A phenylalanine side chain projects from a helix of the SPOR domain-containing protein from Allobacillus, flanked by aliphatic and acidic residues. This helix and a neighboring strand form the site addressed here by a nanobody.

Target sequence: MIWVKAQDQDSLLQVNQLLIKGKKIEGIIQWHPLQKWSEIVGKYDSEERAQAVLDDIFRVVEESNGHFVTYTMPEQ

Starting nanobody: QVQLQESGGGLVQAGDSLRLSCTTSGSTSVFIGMGWFRQAPGEEREFGASIRSDGSTKYADSVKGRFTISRDNAKNTVYLQMNSLKAEDTAVYYCAALLRLSPDSTEYGLYWGQGTQVTVSS

A model of the two together, with the target as the first chain:
């Protein structure tokens, strides 16, 4: 699990998965058989940029040193 | 829909070895990167090891020389071989993966597993 600050939001979302949907990144907050909750956490100029953001999130998680990971989604 | 399945956790004695497995399920996926993280009781999550599709690996200093990450491309499985286990290795071990669901898919995602408990008694 990772904490993400979505574009244009003041609060953190705890997400279980981050999925690229075209030029957008969707964060899955809760996956449940009866209820799925997700939010768009970022919109970008290209799918390639969205992929680069996801790669960066993985890199930041690799570089964490035992601290909970809070990632601020880039504005662009 | 992709899920990560960790297995291989358990209770062992200090000095023992244990191998964790993390398998992707639900689709034919293109592996980009996978890693193991751990969280001890009352502590924050810690990076353990990662492997990228180009074969490069990365290890936390606390596990270098004792842990080895590897991948079986045919099984879509990443292993963490943990040797010379110590009491301080006691934690829930989580797998994370950066995957493209198929070469032709726009489905590209970062996924986490539910974790497997490793307990090392002294």

Residues are numbered sequentially along each chain, without an antibody numbering scheme. All structures and effects come from computation, not from experiment.

The phenylalanine is target Phe58, which initially touches nanobody Arg52, Leu98 and Leu110. The nanobody's CDR3 also forms backbone hydrogen bonds with target Leu18 and Ile20, while CDR2 engages target Glu62. Substitutions are all in the nanobody, and each mutant is built on and compared with the baseline, the best design up to that point.

## Mutant Y111I

Y111I is predicted to boost binding and becomes the baseline. In CDR3, Tyr111 lies against target Gln17 and Leu19, whereas isoleucine touches only Gln17. Nanobody Val2 and Trp112 gain hydrogen bonds to target Gln17 and Asn16, and Lys58 gains a salt bridge to target Glu62, although Thr106 leaves target Glu47. Removing the ring may let the chains settle more closely.

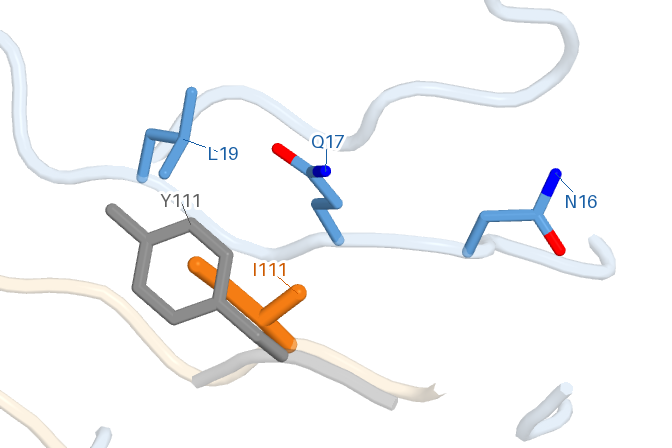
Y111I beside target Asn16, Gln17 and Leu19, with the old side chain gray, the new one orange and target residues blue. In every panel, a dashed line is a polar contact in that particular model; a bond that most other predictions lack is treated as absent in the text.

## Mutant Y108T

Variant Y108T has lower predicted affinity than the baseline. Tyr108, in CDR3, covers target Ile20, Gln51, Leu54 and Asp55 and hydrogen-bonds to Asp55. Threonine keeps the backbone bond to Ile20 but touches only Ile20 and Leu54. A new salt bridge from nanobody Arg52 to Asp55 apparently cannot replace the ring's reach.

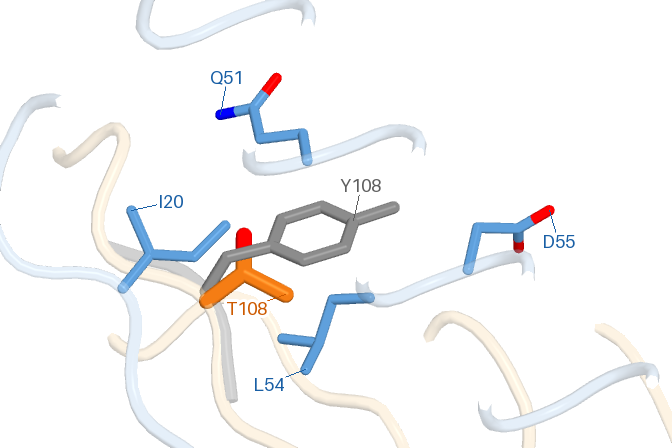
Y108T with target Ile20, Gln51, Leu54 and Asp55.

## Mutant L98V+L110F

Applied to the baseline, L98V+L110F strongly disfavors predicted binding, and no reliable complex emerges. Both leucines belong to CDR3: Leu98 rests on target Leu54, Asp55 and Phe58, and Leu110 on Leu18, Ile57 and Phe58. Shortening one could leave a gap and enlarging the other could cause crowding, but the effects cannot be separated.

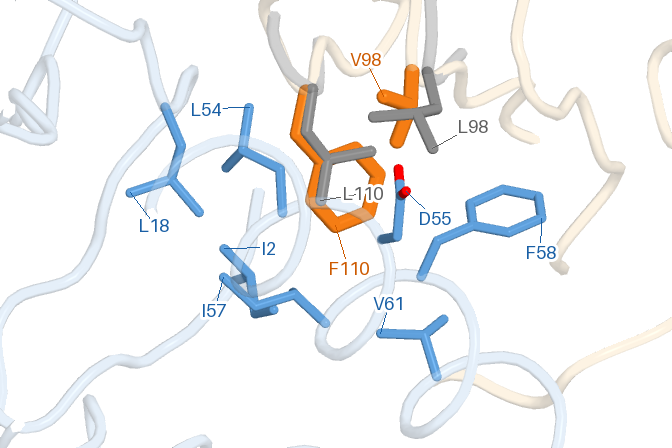
L98V+L110F with target Leu18, Leu54, Asp55, Ile57 and Phe58.

## Mutant Y108I

The nanobody with Y108I is a much weaker predicted binder than the baseline, with no dependable placement on the target. Isoleucine is hydrophobic but, like threonine, short and branched near the backbone. It probably cannot reproduce the tyrosine's broad coverage from target Ile20 to the helix.

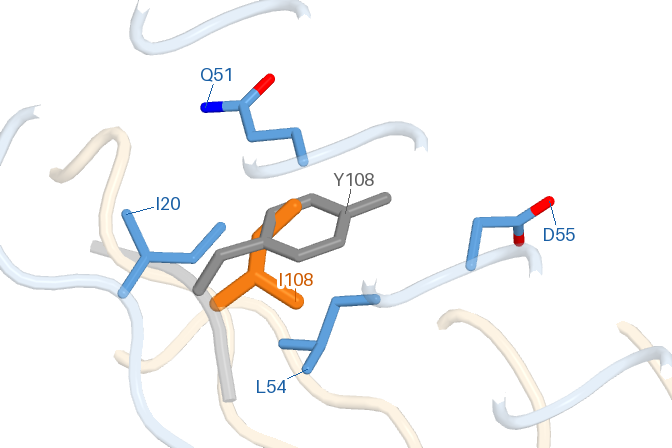
Y108I with target Ile20, Gln51, Leu54 and Asp55.

## Mutant L98S

L98S sharply reduces predicted binding and leaves the docking uncertain. Small, polar serine presumably cannot bury the surface of target Leu54 and Phe58 as leucine does. This single substitution shows that the model depends heavily on position 98.

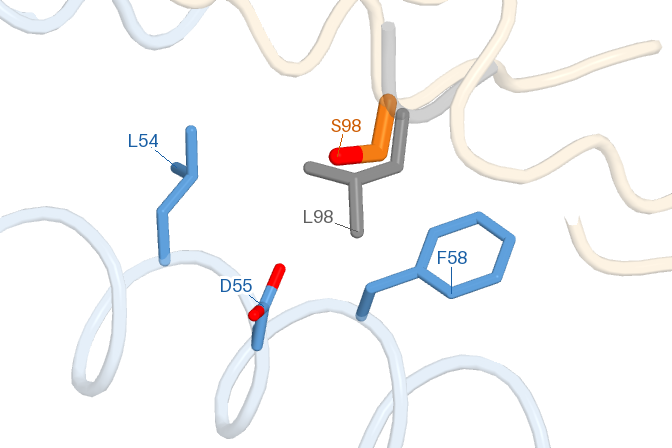
L98S with target Leu54, Asp55 and Phe58.

## Mutant R100K

In the calculations, R100K appears to compromise binding. Arg100 of CDR3 only grazes target Gln51, and lysine finds no steady partner. The charge is conserved and nanobody Arg52 gains a salt bridge to target Asp55, so the contacts do not explain the decline.

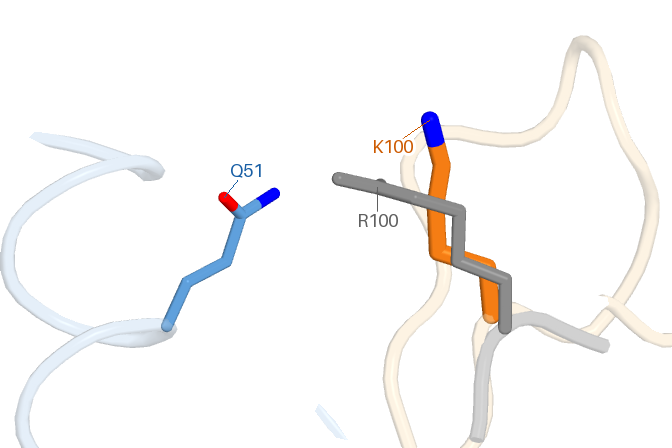
R100K near target Gln51.

## Mutant R100S

Variant R100S has a predicted affinity similar to the baseline's and is not retained. Serine gives up the glancing contact with target Gln51, while nanobody Thr106 returns to target Glu47. Neither length nor positive charge seems necessary here, so the lysine result is unlikely to reflect a lost arginine interaction.

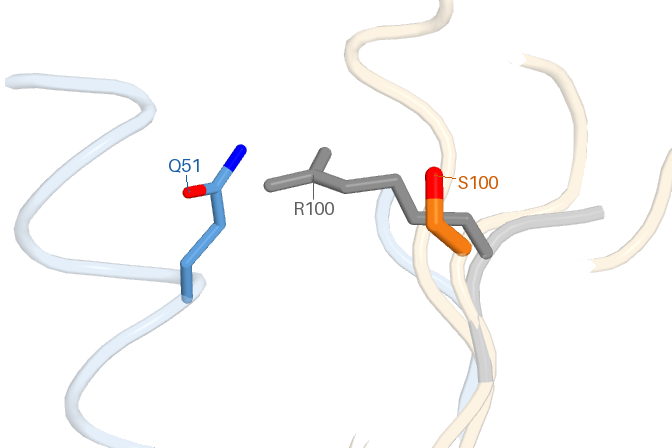
R100S near target Gln51.

## Mutant K58N

Introduced into the baseline, K58N heavily disfavors predicted binding and yields no trustworthy complex. Nanobody Lys58, in CDR2, forms a salt bridge with target Glu62. Asparagine is shorter and neutral, which suggests that this acidic end of the helix needs a positive charge with sufficient reach.

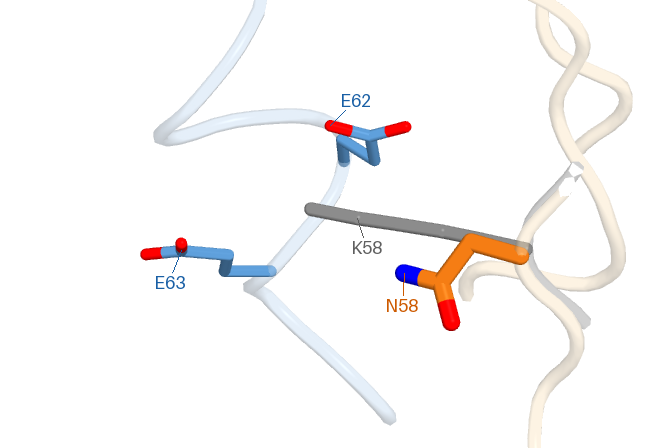
K58N with target Glu62 and Glu63.

## Mutant G109V

The G109V nanobody is predicted to bind far more weakly than the baseline, and its position is unresolved. Gly109 brushes target Leu18, Leu19 and Leu54, between the two CDR3 residues that bond to the strand's backbone. Valine may lack room there, or may disfavor a backbone conformation open to glycine.

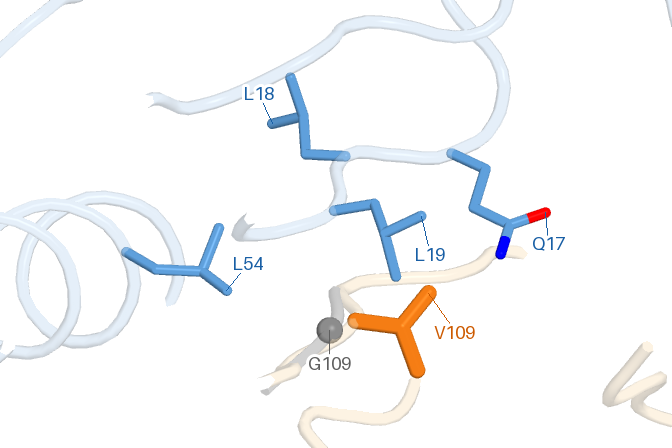
G109V with target Gln17, Leu18, Leu19 and Leu54.

## Mutant G35A+A96M

G35A+A96M raises predicted affinity, and both substitutions enter the baseline. Gly35 in CDR1 and Ala96 in CDR3 scarcely reach target Phe58. Ala35 now contacts the ring, and Met96 meets both Phe58 and Val61. Nanobody Arg45 gains target Phe68, while Phe37 loses target Val61 and Trp112 loses its backbone bond to target Asn16. Filling space around Phe58 is the likely benefit, though neither substitution is tested alone.

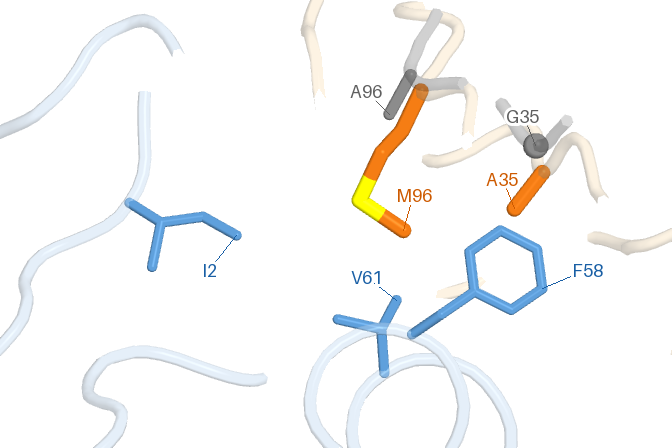
G35A+A96M with target Ile2, Phe58 and Val61.

## Mutant L110F+I111L

By calculation, L110F+I111L appears to compromise binding severely. Phe110 preserves the backbone bond to target Leu18 and the contacts with Leu18 and Ile57, but trades Leu54 for Phe58. Leu111 touches target Gln17 as isoleucine does, and nanobody Phe37 regains target Val61. These modest shifts hardly explain so large a loss. L110F occurs in two unfavorable pairs, making it suspect without isolating it.

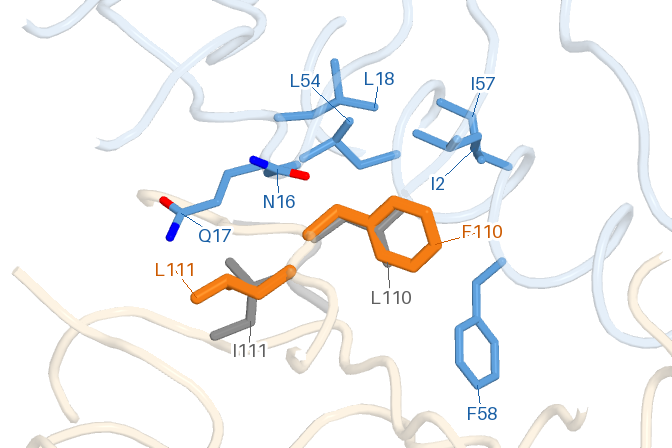
L110F+I111L with target Gln17, Leu18, Leu54, Ile57 and Phe58.

## Mutant L98Y+I111N

Variant L98Y+I111N falls far below the baseline in predicted affinity. Tyr98 keeps the leucine's partners and adds hydrogen bonds to target Asp55, while Asn111 and Tyr108 gain bonds to target Gln17 and Gln51. Nanobody Arg45 shifts from target Phe68 to Met1. The added bonds may not repay the cost of stripping water from polar groups or fitting a larger ring, but the cause remains unassigned.

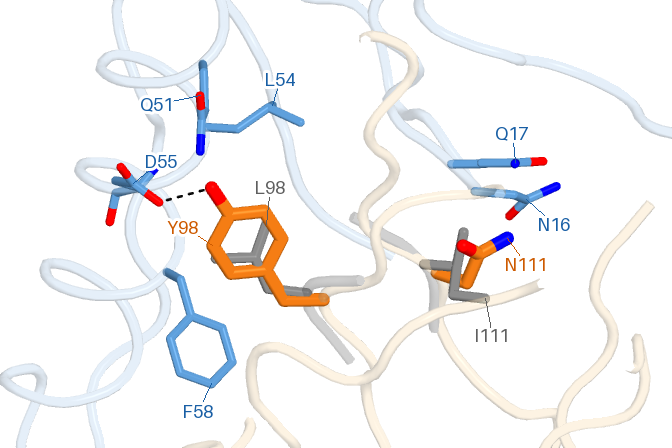
L98Y+I111N with target Gln17, Gln51, Leu54, Asp55 and Phe58.

## Mutant L98P+R100L

On this baseline, L98P+R100L greatly disfavors predicted binding, leaving no credible docking. Arg100 by now has no steady target contact, whereas Leu98 still covers target Leu54, Asp55 and Phe58. Proline would reduce that coverage and constrain the loop. It is the likelier cause, although a contribution from Leu100 cannot be excluded.

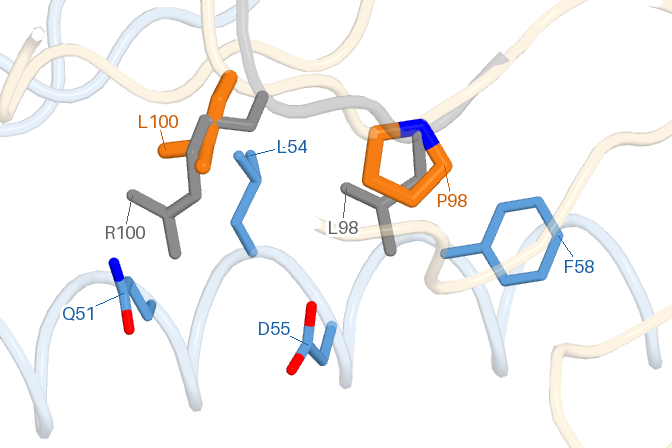
L98P+R100L with target Gln51, Leu54, Asp55 and Phe58.

## Mutant G33L+Y108F

The nanobody carrying G33L+Y108F is a far weaker predicted binder, with no well-defined complex. Gly33 of CDR1 lies at the edge of target Phe58, where leucine might be too bulky. Tyr108 in this baseline lies against target Ile20 and Gln51, and phenylalanine removes only its hydroxyl. Crowding at position 33 is plausible but unproven.

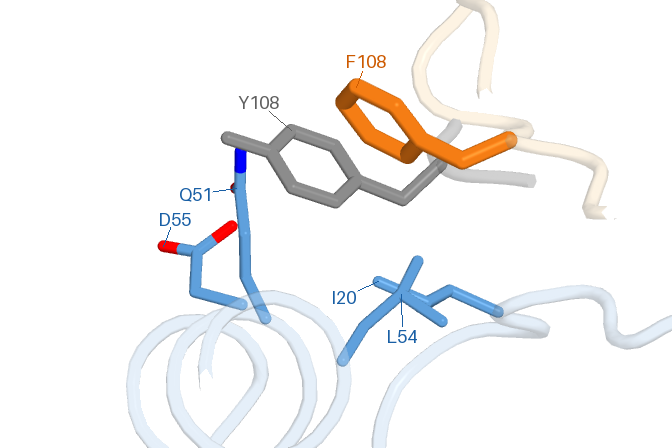
The Y108F substitution with target Ile20, Gln51, Leu54 and Asp55.

## Mutant Y108I on the current baseline

With Ala35 and Met96 present, Y108I reduces predicted binding. This time a complex forms, in which isoleucine keeps the backbone bond to target Ile20 and the contact with Gln51, but exchanges packing on Ile20 for Leu54. Gains by nanobody Arg45, Arg52 and Trp112, at target Met1, Asp55 and Asn16 respectively, do not compensate. A broad ring again seems preferable.

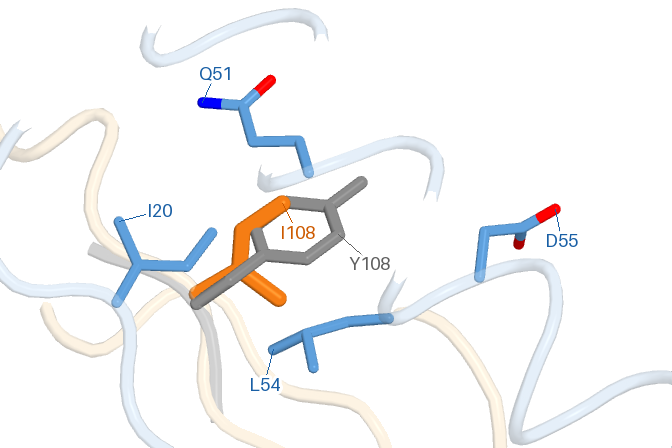
Y108I in the newer background, with target Ile20, Gln51, Leu54 and Asp55.

## Mutant M96Q+L98A

In the model, M96Q+L98A appears to undermine binding badly, and the nanobody cannot be placed reliably. Glutamine brings a polar amide to the position facing target Phe58 and Val61, while alanine removes most of the side chain covering Leu54, Asp55 and Phe58. Either could spoil the hydrophobic enclosure of Phe58.

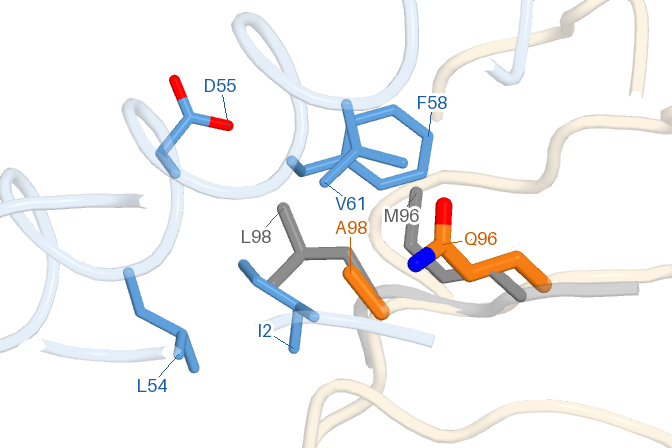
M96Q+L98A with target Leu54, Asp55, Phe58 and Val61.

## Mutant I111A

Variant I111A is comparable to the baseline in predicted affinity, so isoleucine stays. Alanine still touches target Gln17. The earlier gain at this position therefore probably owes more to removing tyrosine than to any special fit of isoleucine.

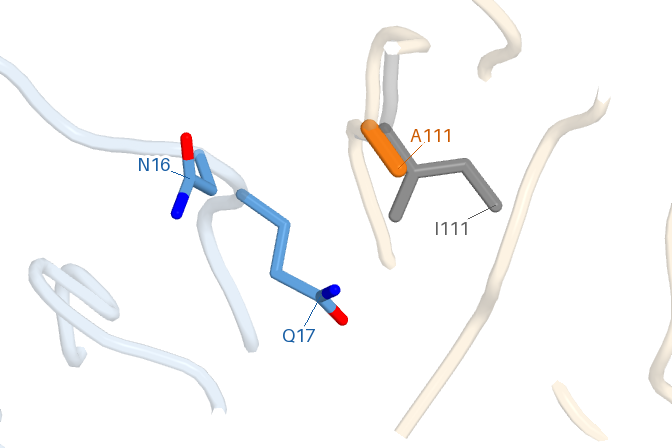
I111A with target Asn16 and Gln17.

## Mutant Y108W

Applied to the baseline, Y108W favors predicted binding and is retained. Tryptophan keeps the backbone bond to target Ile20 and lies against Ile20 and Gln51, perhaps covering them more fully than tyrosine. Nanobody Glu107 gains a hydrogen bond to the backbone of target Gly22. Arg52 also forms a salt bridge to target Asp55, but that appears in weaker mutants too and cannot alone explain the gain.

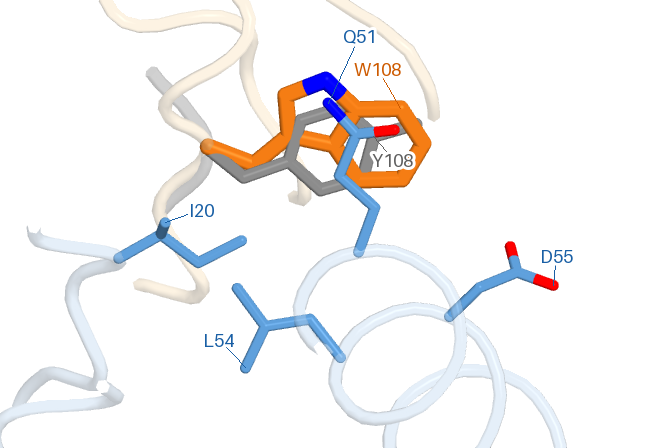
Y108W with target Ile20, Gln51, Leu54 and Asp55.

## What the site favors

The best design combines G35A+A96M+Y108W+Y111I. It is predicted to bind far better than the starting nanobody, with a confidently modelled interface.

Final nanobody: QVQLQESGGGLVQAGDSLRLSCTTSGSTSVFIGMAWFRQAPGEEREFGASIRSDGSTKYADSVKGRFTISRDNAKNTVYLQMNSLKAEDTAVYYCMALLRLSPDSTEWGLIWGQGTQVTVSS

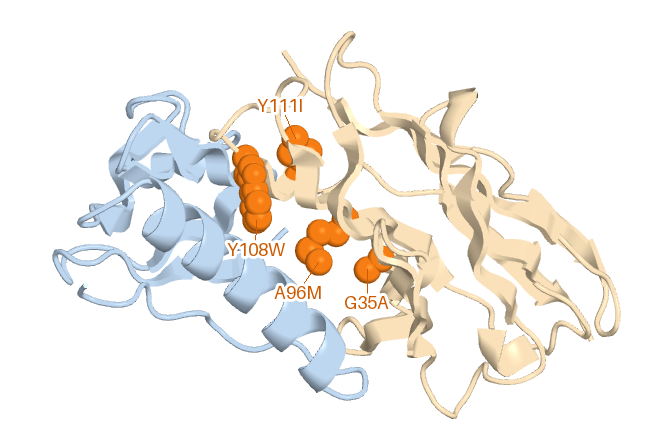
The final complex, with the target pale blue, the nanobody pale orange and the side chains that differ from the start as orange spheres.

The predictions favor a close hydrophobic enclosure of target Phe58 and its neighbors Leu54, Ile57 and Val61, supplied by nanobody Ala35, Met96, Leu98 and Leu110. Along the target strand, they favor backbone pairing with Asn16, Leu18 and Ile20, a large aromatic residue at nanobody position 108, glycine at 109, and isoleucine or alanine at 111. At the acidic part of the helix, nanobody Lys58 and Arg52 supply long, positive side chains for target Glu62, with Arg52 also reaching Asp55. Position 100 tolerates serine, though lysine fares worse.

The predictions argue against short, branched residues at 108, valine at 109 and loss of the lysine at 58. Every mutant that replaces Leu98 fares much worse, as does every one with added bulk at 33 or 110, although of these only L98S is tested alone. In these models, extra hydrogen bonds are no guarantee of improvement when the hydrophobic fit around target Phe58 is altered.